Designing a minibinder against a DUF4320 family protein

The target was a DUF4320 family protein from Bacillota.

Target sequence: MVTVVSFLSVFTTYLNLDHVCRRVVRVVELDGQVSDRAYDVFYQLKQQTGLSPEMTVENVEYCEDQKIQLRDTFTITMTYSYPFTIFTPSVSPPVVIEIPMKVSITGMSEHYWKLPE

Starting binder sequence: SMRFMIAFQRAVLRLLIAAGSDQIDEIRRLFREIDDLERKIKQRPPTDEDFDKLRDINQRILDLVLDFMNN

Computed backbone of the complex, before any changes:
């Protein structure tokens, strides 16, 4: 049963990471910007899930101040190193391995920016 | 992958039955929800709702296993 809990916990962590990523992508799509609201959602979901992932925005062409023009795409990548405990010996520290987790989701801006020029 | 997670989840539910879990009604509900989810993703690509459902199922199975271990 302990091994089953370990695998289910890995799945839970991955699905939580995916959930956080999807929520942030949706905010950026609606705002057309890597906005304060996107960061607020990211931090709120970090607190709710108890995870501390790294977030990067990739494959993006900004037109101004992290603004993403209507129909332009971007990718949000979240990475997390999950400490997976293999076993706990009775008289020594637990045997732990780091499982790298990565979720990348591509979105498309839904916001038109009227820019100079 | 969703398919791998689903297969593992089914195996865990079978293990809980074999081990004598008394939460049979919830286990039956979870089997039905897993079957429904698998049917949907075989017919079309998974949606955000499908991932939310998988997340819910995974948490409920984890809760069943933890409950069984504490009793």
């Amino acid at each position: 049963m302990v091994t089953v809990v370990s695998f289910l916990s890995v799945f839970t962590t991955y699905l939580n990471l995916d959930h956080v990523c999807r929520r942030v992508v949706r905010v950026v799509e609606l705002d057309g910007q890597v906005s304060d609201r996107a960061y607020d959602v990211f931090y709120q979901l970090k607190q709710q899930t108890g995870l501390s992932p790294e977030m990067t925005v990739e494959n993006v062409e900004y037109c101004e101040d992290q603004k993403i023009q209507l129909r332009d795409t971007f990718t949000i990548t979240m990475t997390y190193s999950y400490p997976f405990t293999i076993f706990t010996p009775s008289v020594s520290p637990p045997v732990v391995i780091e499982i790298p987790m990565k979720v990348s989701i591509t979105g498309m801006s839904e916001h038109y920016w009227k820019l100079p020029e | 992958s969703m398919r791998f997670m689903i297969a593992f989840q089914r195996a865990v539910l079978r293990l809980l039955i074999a081990a004598g879990s008394d939460q049979i009604d919830e286990i039956r509900r979870l089997f039905r929800e897993i079957d429904d989810l698998e049917r949907k993703i075989k017919q079309r690509p998974p949606t955000d709702e499908d991932f939310d459902k998988l997340r819910d199922i995974n948490q409920r199975i984890l809760d069943l296993v933890l409950d069984f271990m504490n009793n």

All structures and binding effects described here were predicted by computation, and none was measured in an experiment.

Trial 1 made F8I and M69Q in the starting binder, the first baseline, and the pair ranked far lower. Binder F8, in helix 1, had rested against target F7, L8 and F11, while binder M69, in helix 3, had covered target M1 and V2. The variant could not be placed reliably on the target. Both changes plausibly weakened hydrophobic packing, but their effects could not be separated, and neither was kept.

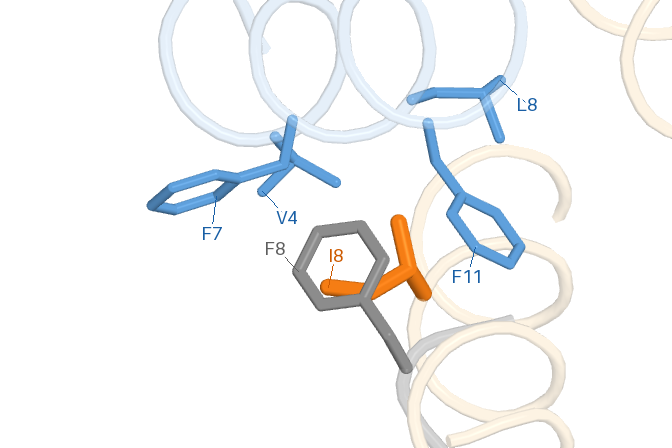
Binder change F8I beside target V4, F7, L8 and F11, with the old side chain gray, the new one orange and target residues blue. Here and below, any dashes link polar atoms that lie close in one sampled model; the discussion ignores those that don't recur across predictions.

Trial 2 tested F8R alone, which was expected to reduce affinity greatly and was discarded. No trustworthy binding arrangement emerged. Arginine would have put a charge among target F7, L8 and F11, nonpolar side chains that probably could not compensate it for the loss of surrounding water.

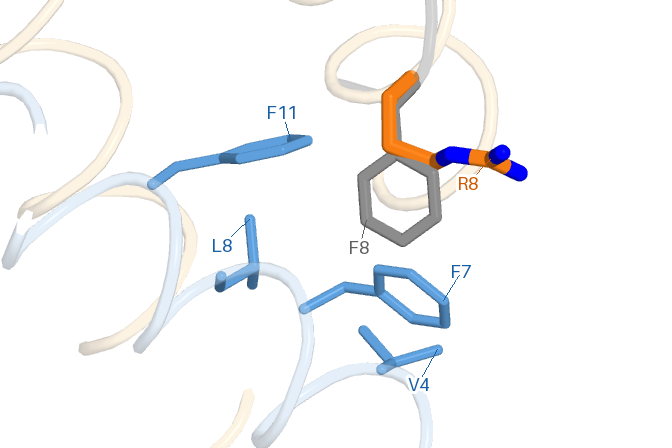
F8R, overlaid on the earlier design's pose, with target V4, F7, L8 and F11.

In trial 3, R55I in helix 3 ranked far below the baseline. The arginine had lain along target L15 and H19 and hydrogen-bonded to target N16, and without it the binder's position became uncertain. Isoleucine is short, branched and without a polar tip, so it probably supplied neither the reach nor the bond. R55 stayed.

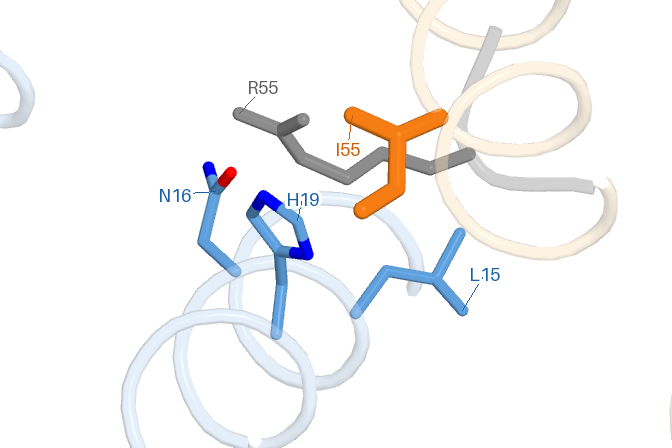
R55I with target L15, N16 and H19.

Trial 4, F4I in helix 1, left predicted affinity about unchanged and was not adopted. The phenylalanine had touched target F11, whereas isoleucine found no consistent partner. This suggested that the contact contributed little: a residue can sit at an interface without doing much to hold it together.

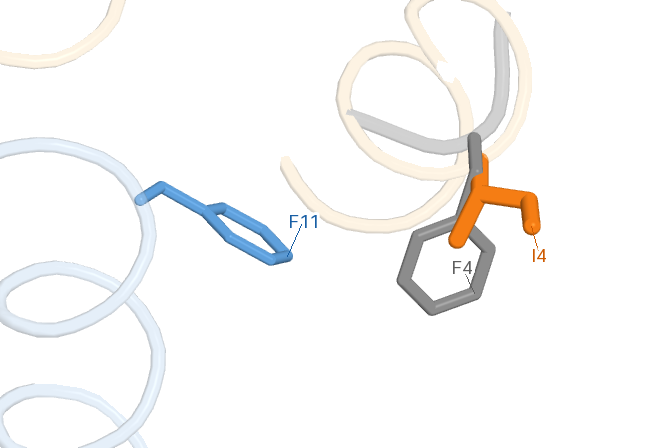
F4I beside target F11.

Trial 5 introduced N58G in helix 3 and was expected to reduce affinity sharply. The asparagine had hydrogen-bonded to target T12 and the backbone of target L8, while lying against target F11 and L15. The glycine variant gave no dependable complex and was dropped. Glycine removes all side-chain interactions and also tends to destabilize helices, and either effect could have contributed.

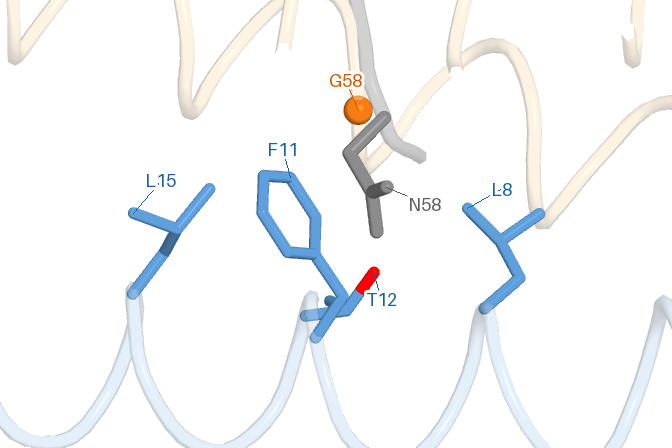
N58G with target L8, F11, T12 and L15.

Trial 6 combined V12D in helix 1 with L62I in helix 3 and ranked far lower, so the baseline stood. Binder V12 had met target V4, and binder L62 had met target V5 and L8. The new contacts could not be assigned with confidence. A carboxylate facing valine was a plausible cause, although the altered branching at position 62 could also have mattered.

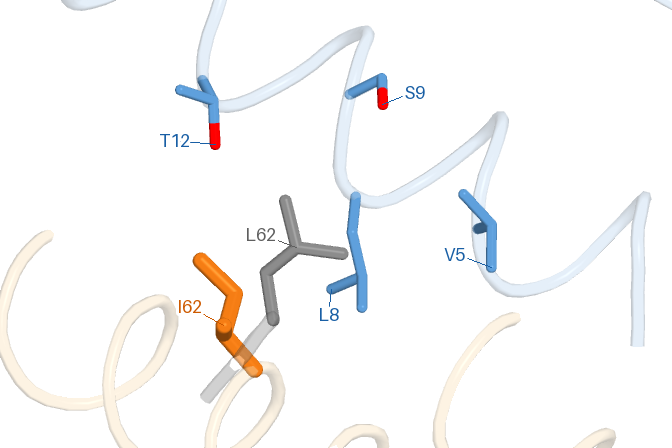
L62I with target V5, L8, S9 and T12.

In trial 7, R55K and F68L together were expected to reduce affinity greatly and were rejected. Binder R55 had engaged target L15, N16 and H19, and binder F68, near the end of helix 3, had lain on target M1. The variant had no well-defined placement. Preserving charge at one site and hydrophobicity at the other was not enough, though the responsible change remained unknown.

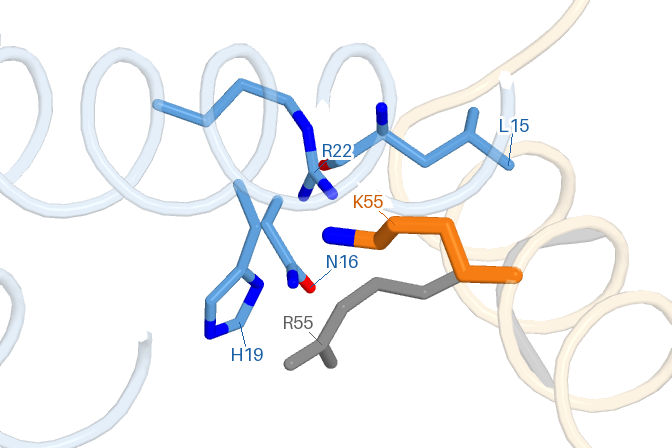
R55K, overlaid on the earlier design's pose, with target L15, N16, H19 and R22.

Trial 8, A19E in helix 1, ranked about level with the baseline and was not carried forward. Alanine and glutamate each only grazed target M1. The position probably lay at the rim of the interface, where a charge could remain in water.

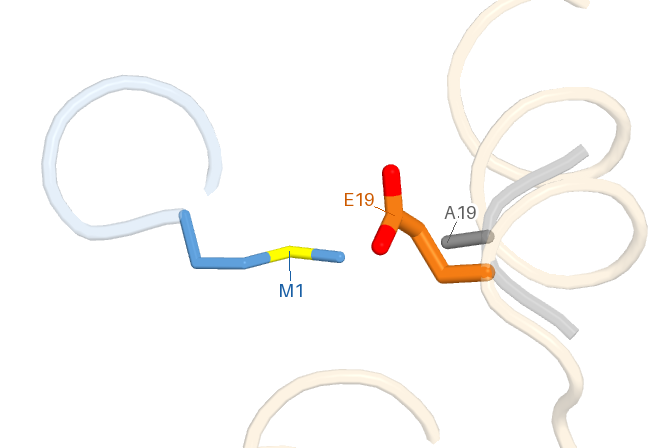
A19E near target M1.

Trial 9 made Q9F and A11S in helix 1, and the pair was expected to enhance affinity. Binder Q9 had made no lasting contact, but the new phenylalanine settled against target L8 and F11. Position 11 had no regular target partner before or after. Added hydrophobic burial by F9 was therefore the likelier explanation, although neither change was tested alone. Both entered the new baseline.

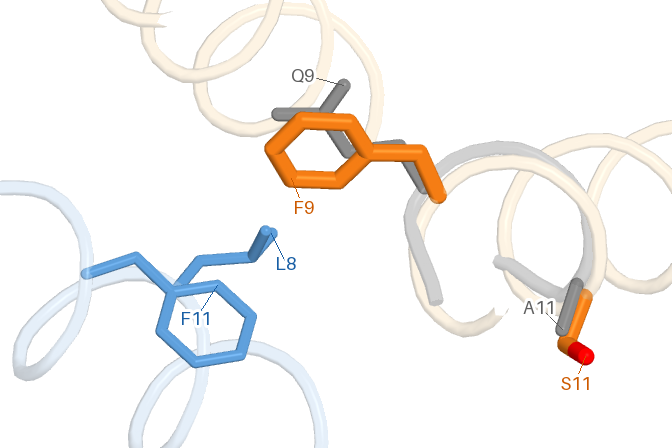
Q9F and A11S with target L8 and F11.

In trial 10, N58T ranked far below this new baseline and was discarded. Threonine touched target F11 and T12, but lacked asparagine's hydrogen bonds to target T12 and the L8 backbone, as well as its contact with target L15. Binder M5 also lost target Y14. Polarity alone seemed insufficient, perhaps because the shorter side chain could not reproduce the amide's bonding geometry.

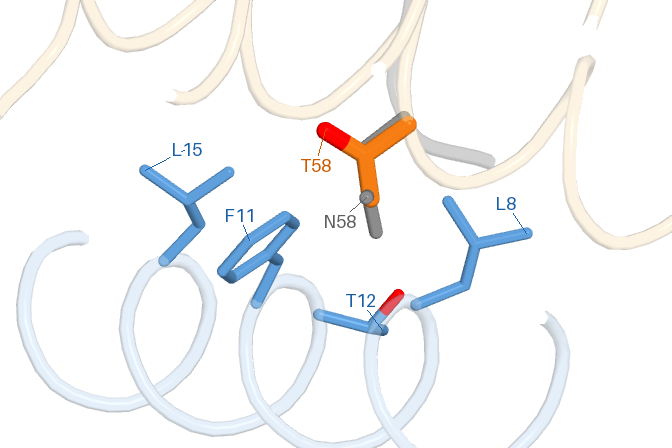
N58T with target L8, F11, T12 and L15.

Trial 11 paired M5Y with N58E and was expected to reduce affinity steeply. Binder M5, in helix 1, had contacted target F11 and Y14, but the variant yielded no reliable complex to compare. Charged glutamate cannot donate a hydrogen bond to a backbone carbonyl as asparagine can, which fitted the earlier results at position 58. The bulkier tyrosine may also have interfered, and neither change was kept.

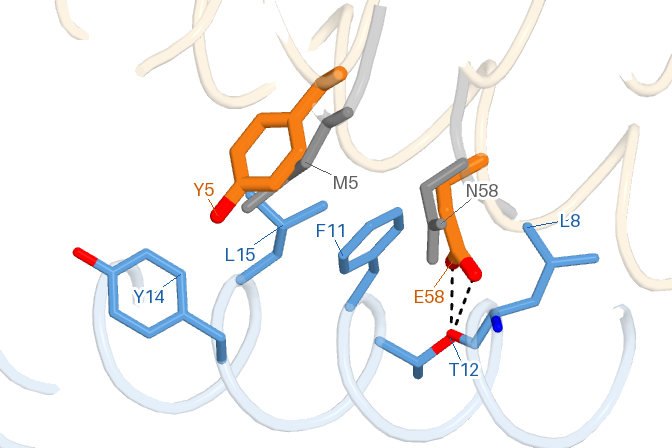
N58E and M5Y with target L8, F11, T12, Y14 and L15.

Trial 12, L54A with V65A in helix 3, ranked lower and was set aside. Binder L54 had sat against target L15, and binder V65 against target V4. Afterward, A54 only brushed target L15, and A65 only brushed target M1 and V5. Elsewhere, binder L16 gained target M1 while binder M5 lost target Y14. The small methyl groups probably left the interface less well filled.

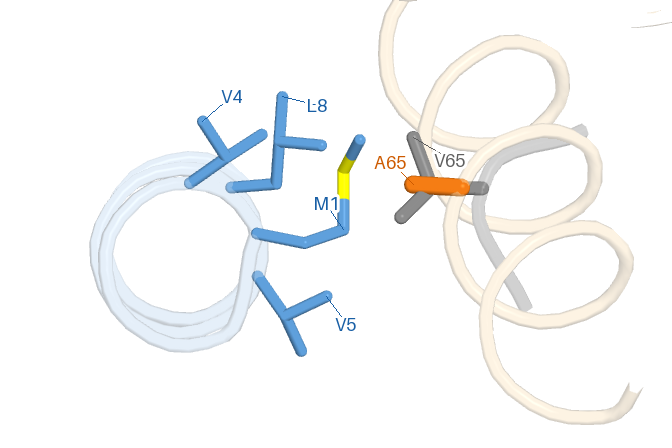
V65A with target M1, V4, V5 and L8.

In trial 13, F51V in helix 3 was expected to reduce affinity, and the baseline was retained. Phenylalanine had made only glancing contact with target L15, D18 and R22. Valine leaned on target R22, and binder R55 gained a hydrogen bond to target H19. These apparent gains did not explain the decline, though valine's smaller surface or poorer helix propensity might have contributed.

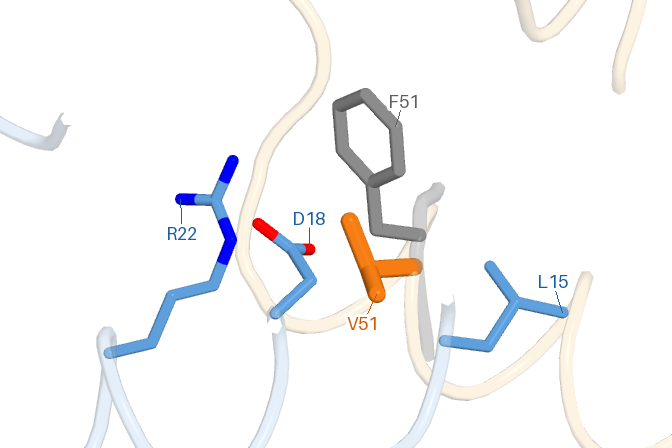
F51V with target L15, D18 and R22.

Trial 14 made D48G near the start of helix 3 and ranked higher, becoming the baseline. The aspartate had formed a salt bridge with target R22, which glycine scarcely reached, while binder D52 gained a hydrogen bond to target H19. Exposed salt bridges often contribute little, and glycine may have let this end of the helix settle differently, but the contacts did not establish the cause.

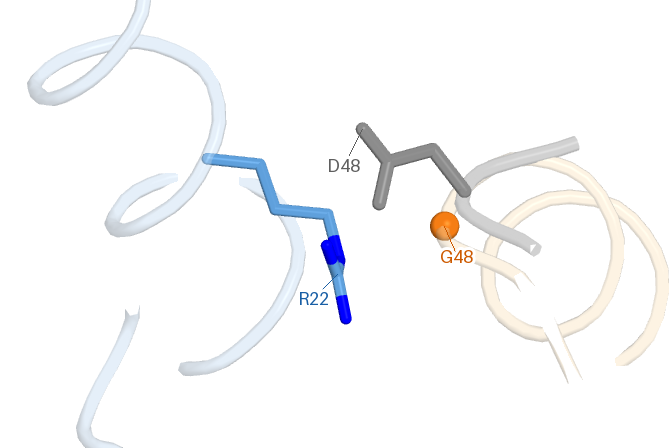
D48G beside target R22.

Trial 15 combined D52T and L66Y in helix 3, with essentially no effect on expected affinity. Threonine lost the hydrogen bond to target H19, tyrosine kept leucine's contact with target V5, and binder V65 lost target V4. Unless the changes offset each other, the bond from binder D52 was dispensable. Neither was adopted.

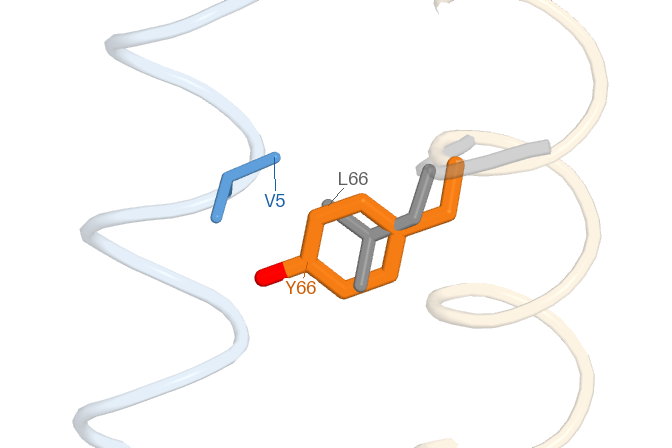
L66Y beside target V5.

In trial 16, L62K ranked about the same as the baseline and was not retained. Leucine had covered target V5 and L8, whereas lysine kept target L8 and hydrogen-bonded to target S9. Binder V65 picked up target V5, and binder M69 picked up target V2. In this background, the new interactions may have balanced the lost packing.

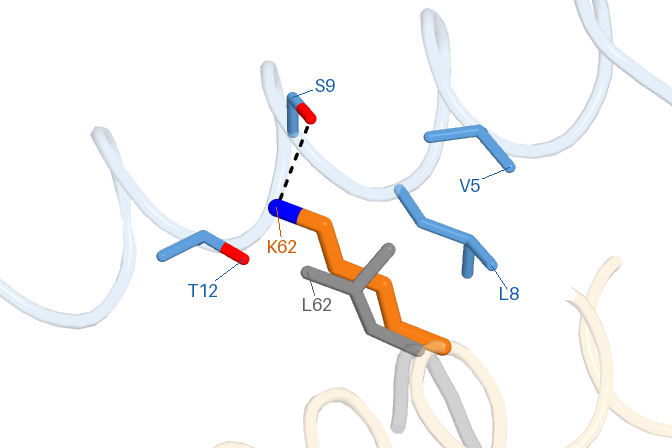
L62K with target V5, L8, S9 and T12.

Trial 17 tried L62Y, and predicted affinity hardly moved, so leucine remained. Tyrosine lay against the same target residues, V5 and L8, while binder L66 lost its contact with target V5. The larger ring appeared to take over leucine's role without adding a net benefit.

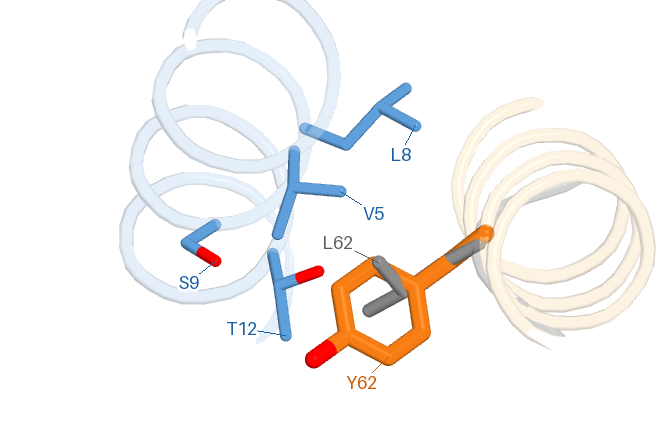
L62Y with target V5, L8, S9 and T12.

Trial 18, F51W, was expected to enhance affinity and became the baseline. In the preceding baseline, binder F51 had rested against target D18. Tryptophan kept that contact and extended to target Y14 and L15. Its broader ring probably buried more of the target's helical surface, a reading consistent with the lower rank of the small valine at this position.

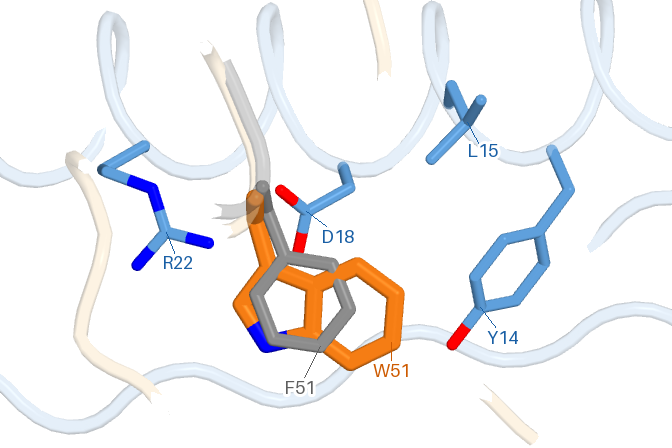
F51W with target Y14, L15, D18 and R22.

Trial 19 made L62K in the baseline carrying W51, and it ranked far lower and was rejected. Binder L62 had still covered target V5 and L8, but the lysine variant could not be positioned with confidence. The same change had been neutral before F51W, and the contacts did not explain the difference. Tolerance in one background thus did not guarantee tolerance in a closely related one.

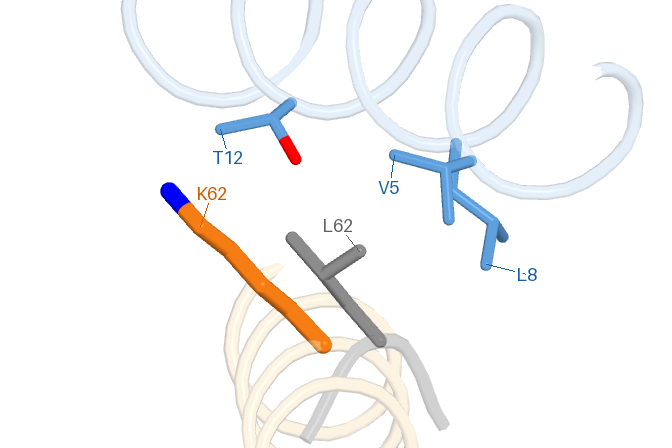
L62K, overlaid on the earlier design's pose, with target V5, L8 and T12.

The best design overall was the one from trial 18, which carried Q9F, A11S, D48G and F51W. It ranked far higher than the starting binder, and its interface was predicted with confidence.

Final binder sequence: SMRFMIAFFRSVLRLLIAAGSDQIDEIRRLFREIDDLERKIKQRPPTGEDWDKLRDINQRILDLVLDFMNN

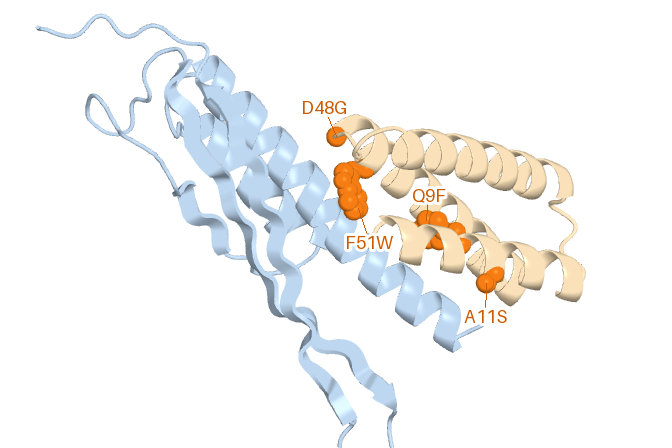
The whole final complex, with the target pale blue, the binder pale orange and the side chains that differ from the start as orange spheres.

Taken together, the predictions favored a broad hydrophobic face, formed by binder helices 1 and 3, along the target's largely nonpolar stretch from M1 to L15. On helix 1, they favored phenylalanine at binder position 8, against target V4, F7, L8 and F11, and probably also at position 9, against target L8 and F11. On helix 3, they favored a large aromatic at position 51, where tryptophan spanned target Y14, L15 and D18. Binder M5, V12, L54, V65, F68 and M69 supplied further nonpolar packing, although the case for keeping each came only from paired changes. Leucine was the safest choice at position 62.

The predictions also favored particular polar side chains within that face: binder N58, bonded to target T12 and the L8 backbone, and binder R55, bonded to target N16 while lying along target L15 and H19. Binder positions 4, 19, 52 and 66 tolerated the substitutions tried, and glycine was preferred to the salt-bridging aspartate at position 48. The changes to avoid, by these predictions, were replacing binder N58 or R55, placing a charge at position 8 or possibly 12, combining K62 with W51, shrinking position 51 to valine, and trimming L54 and V65 together to alanine.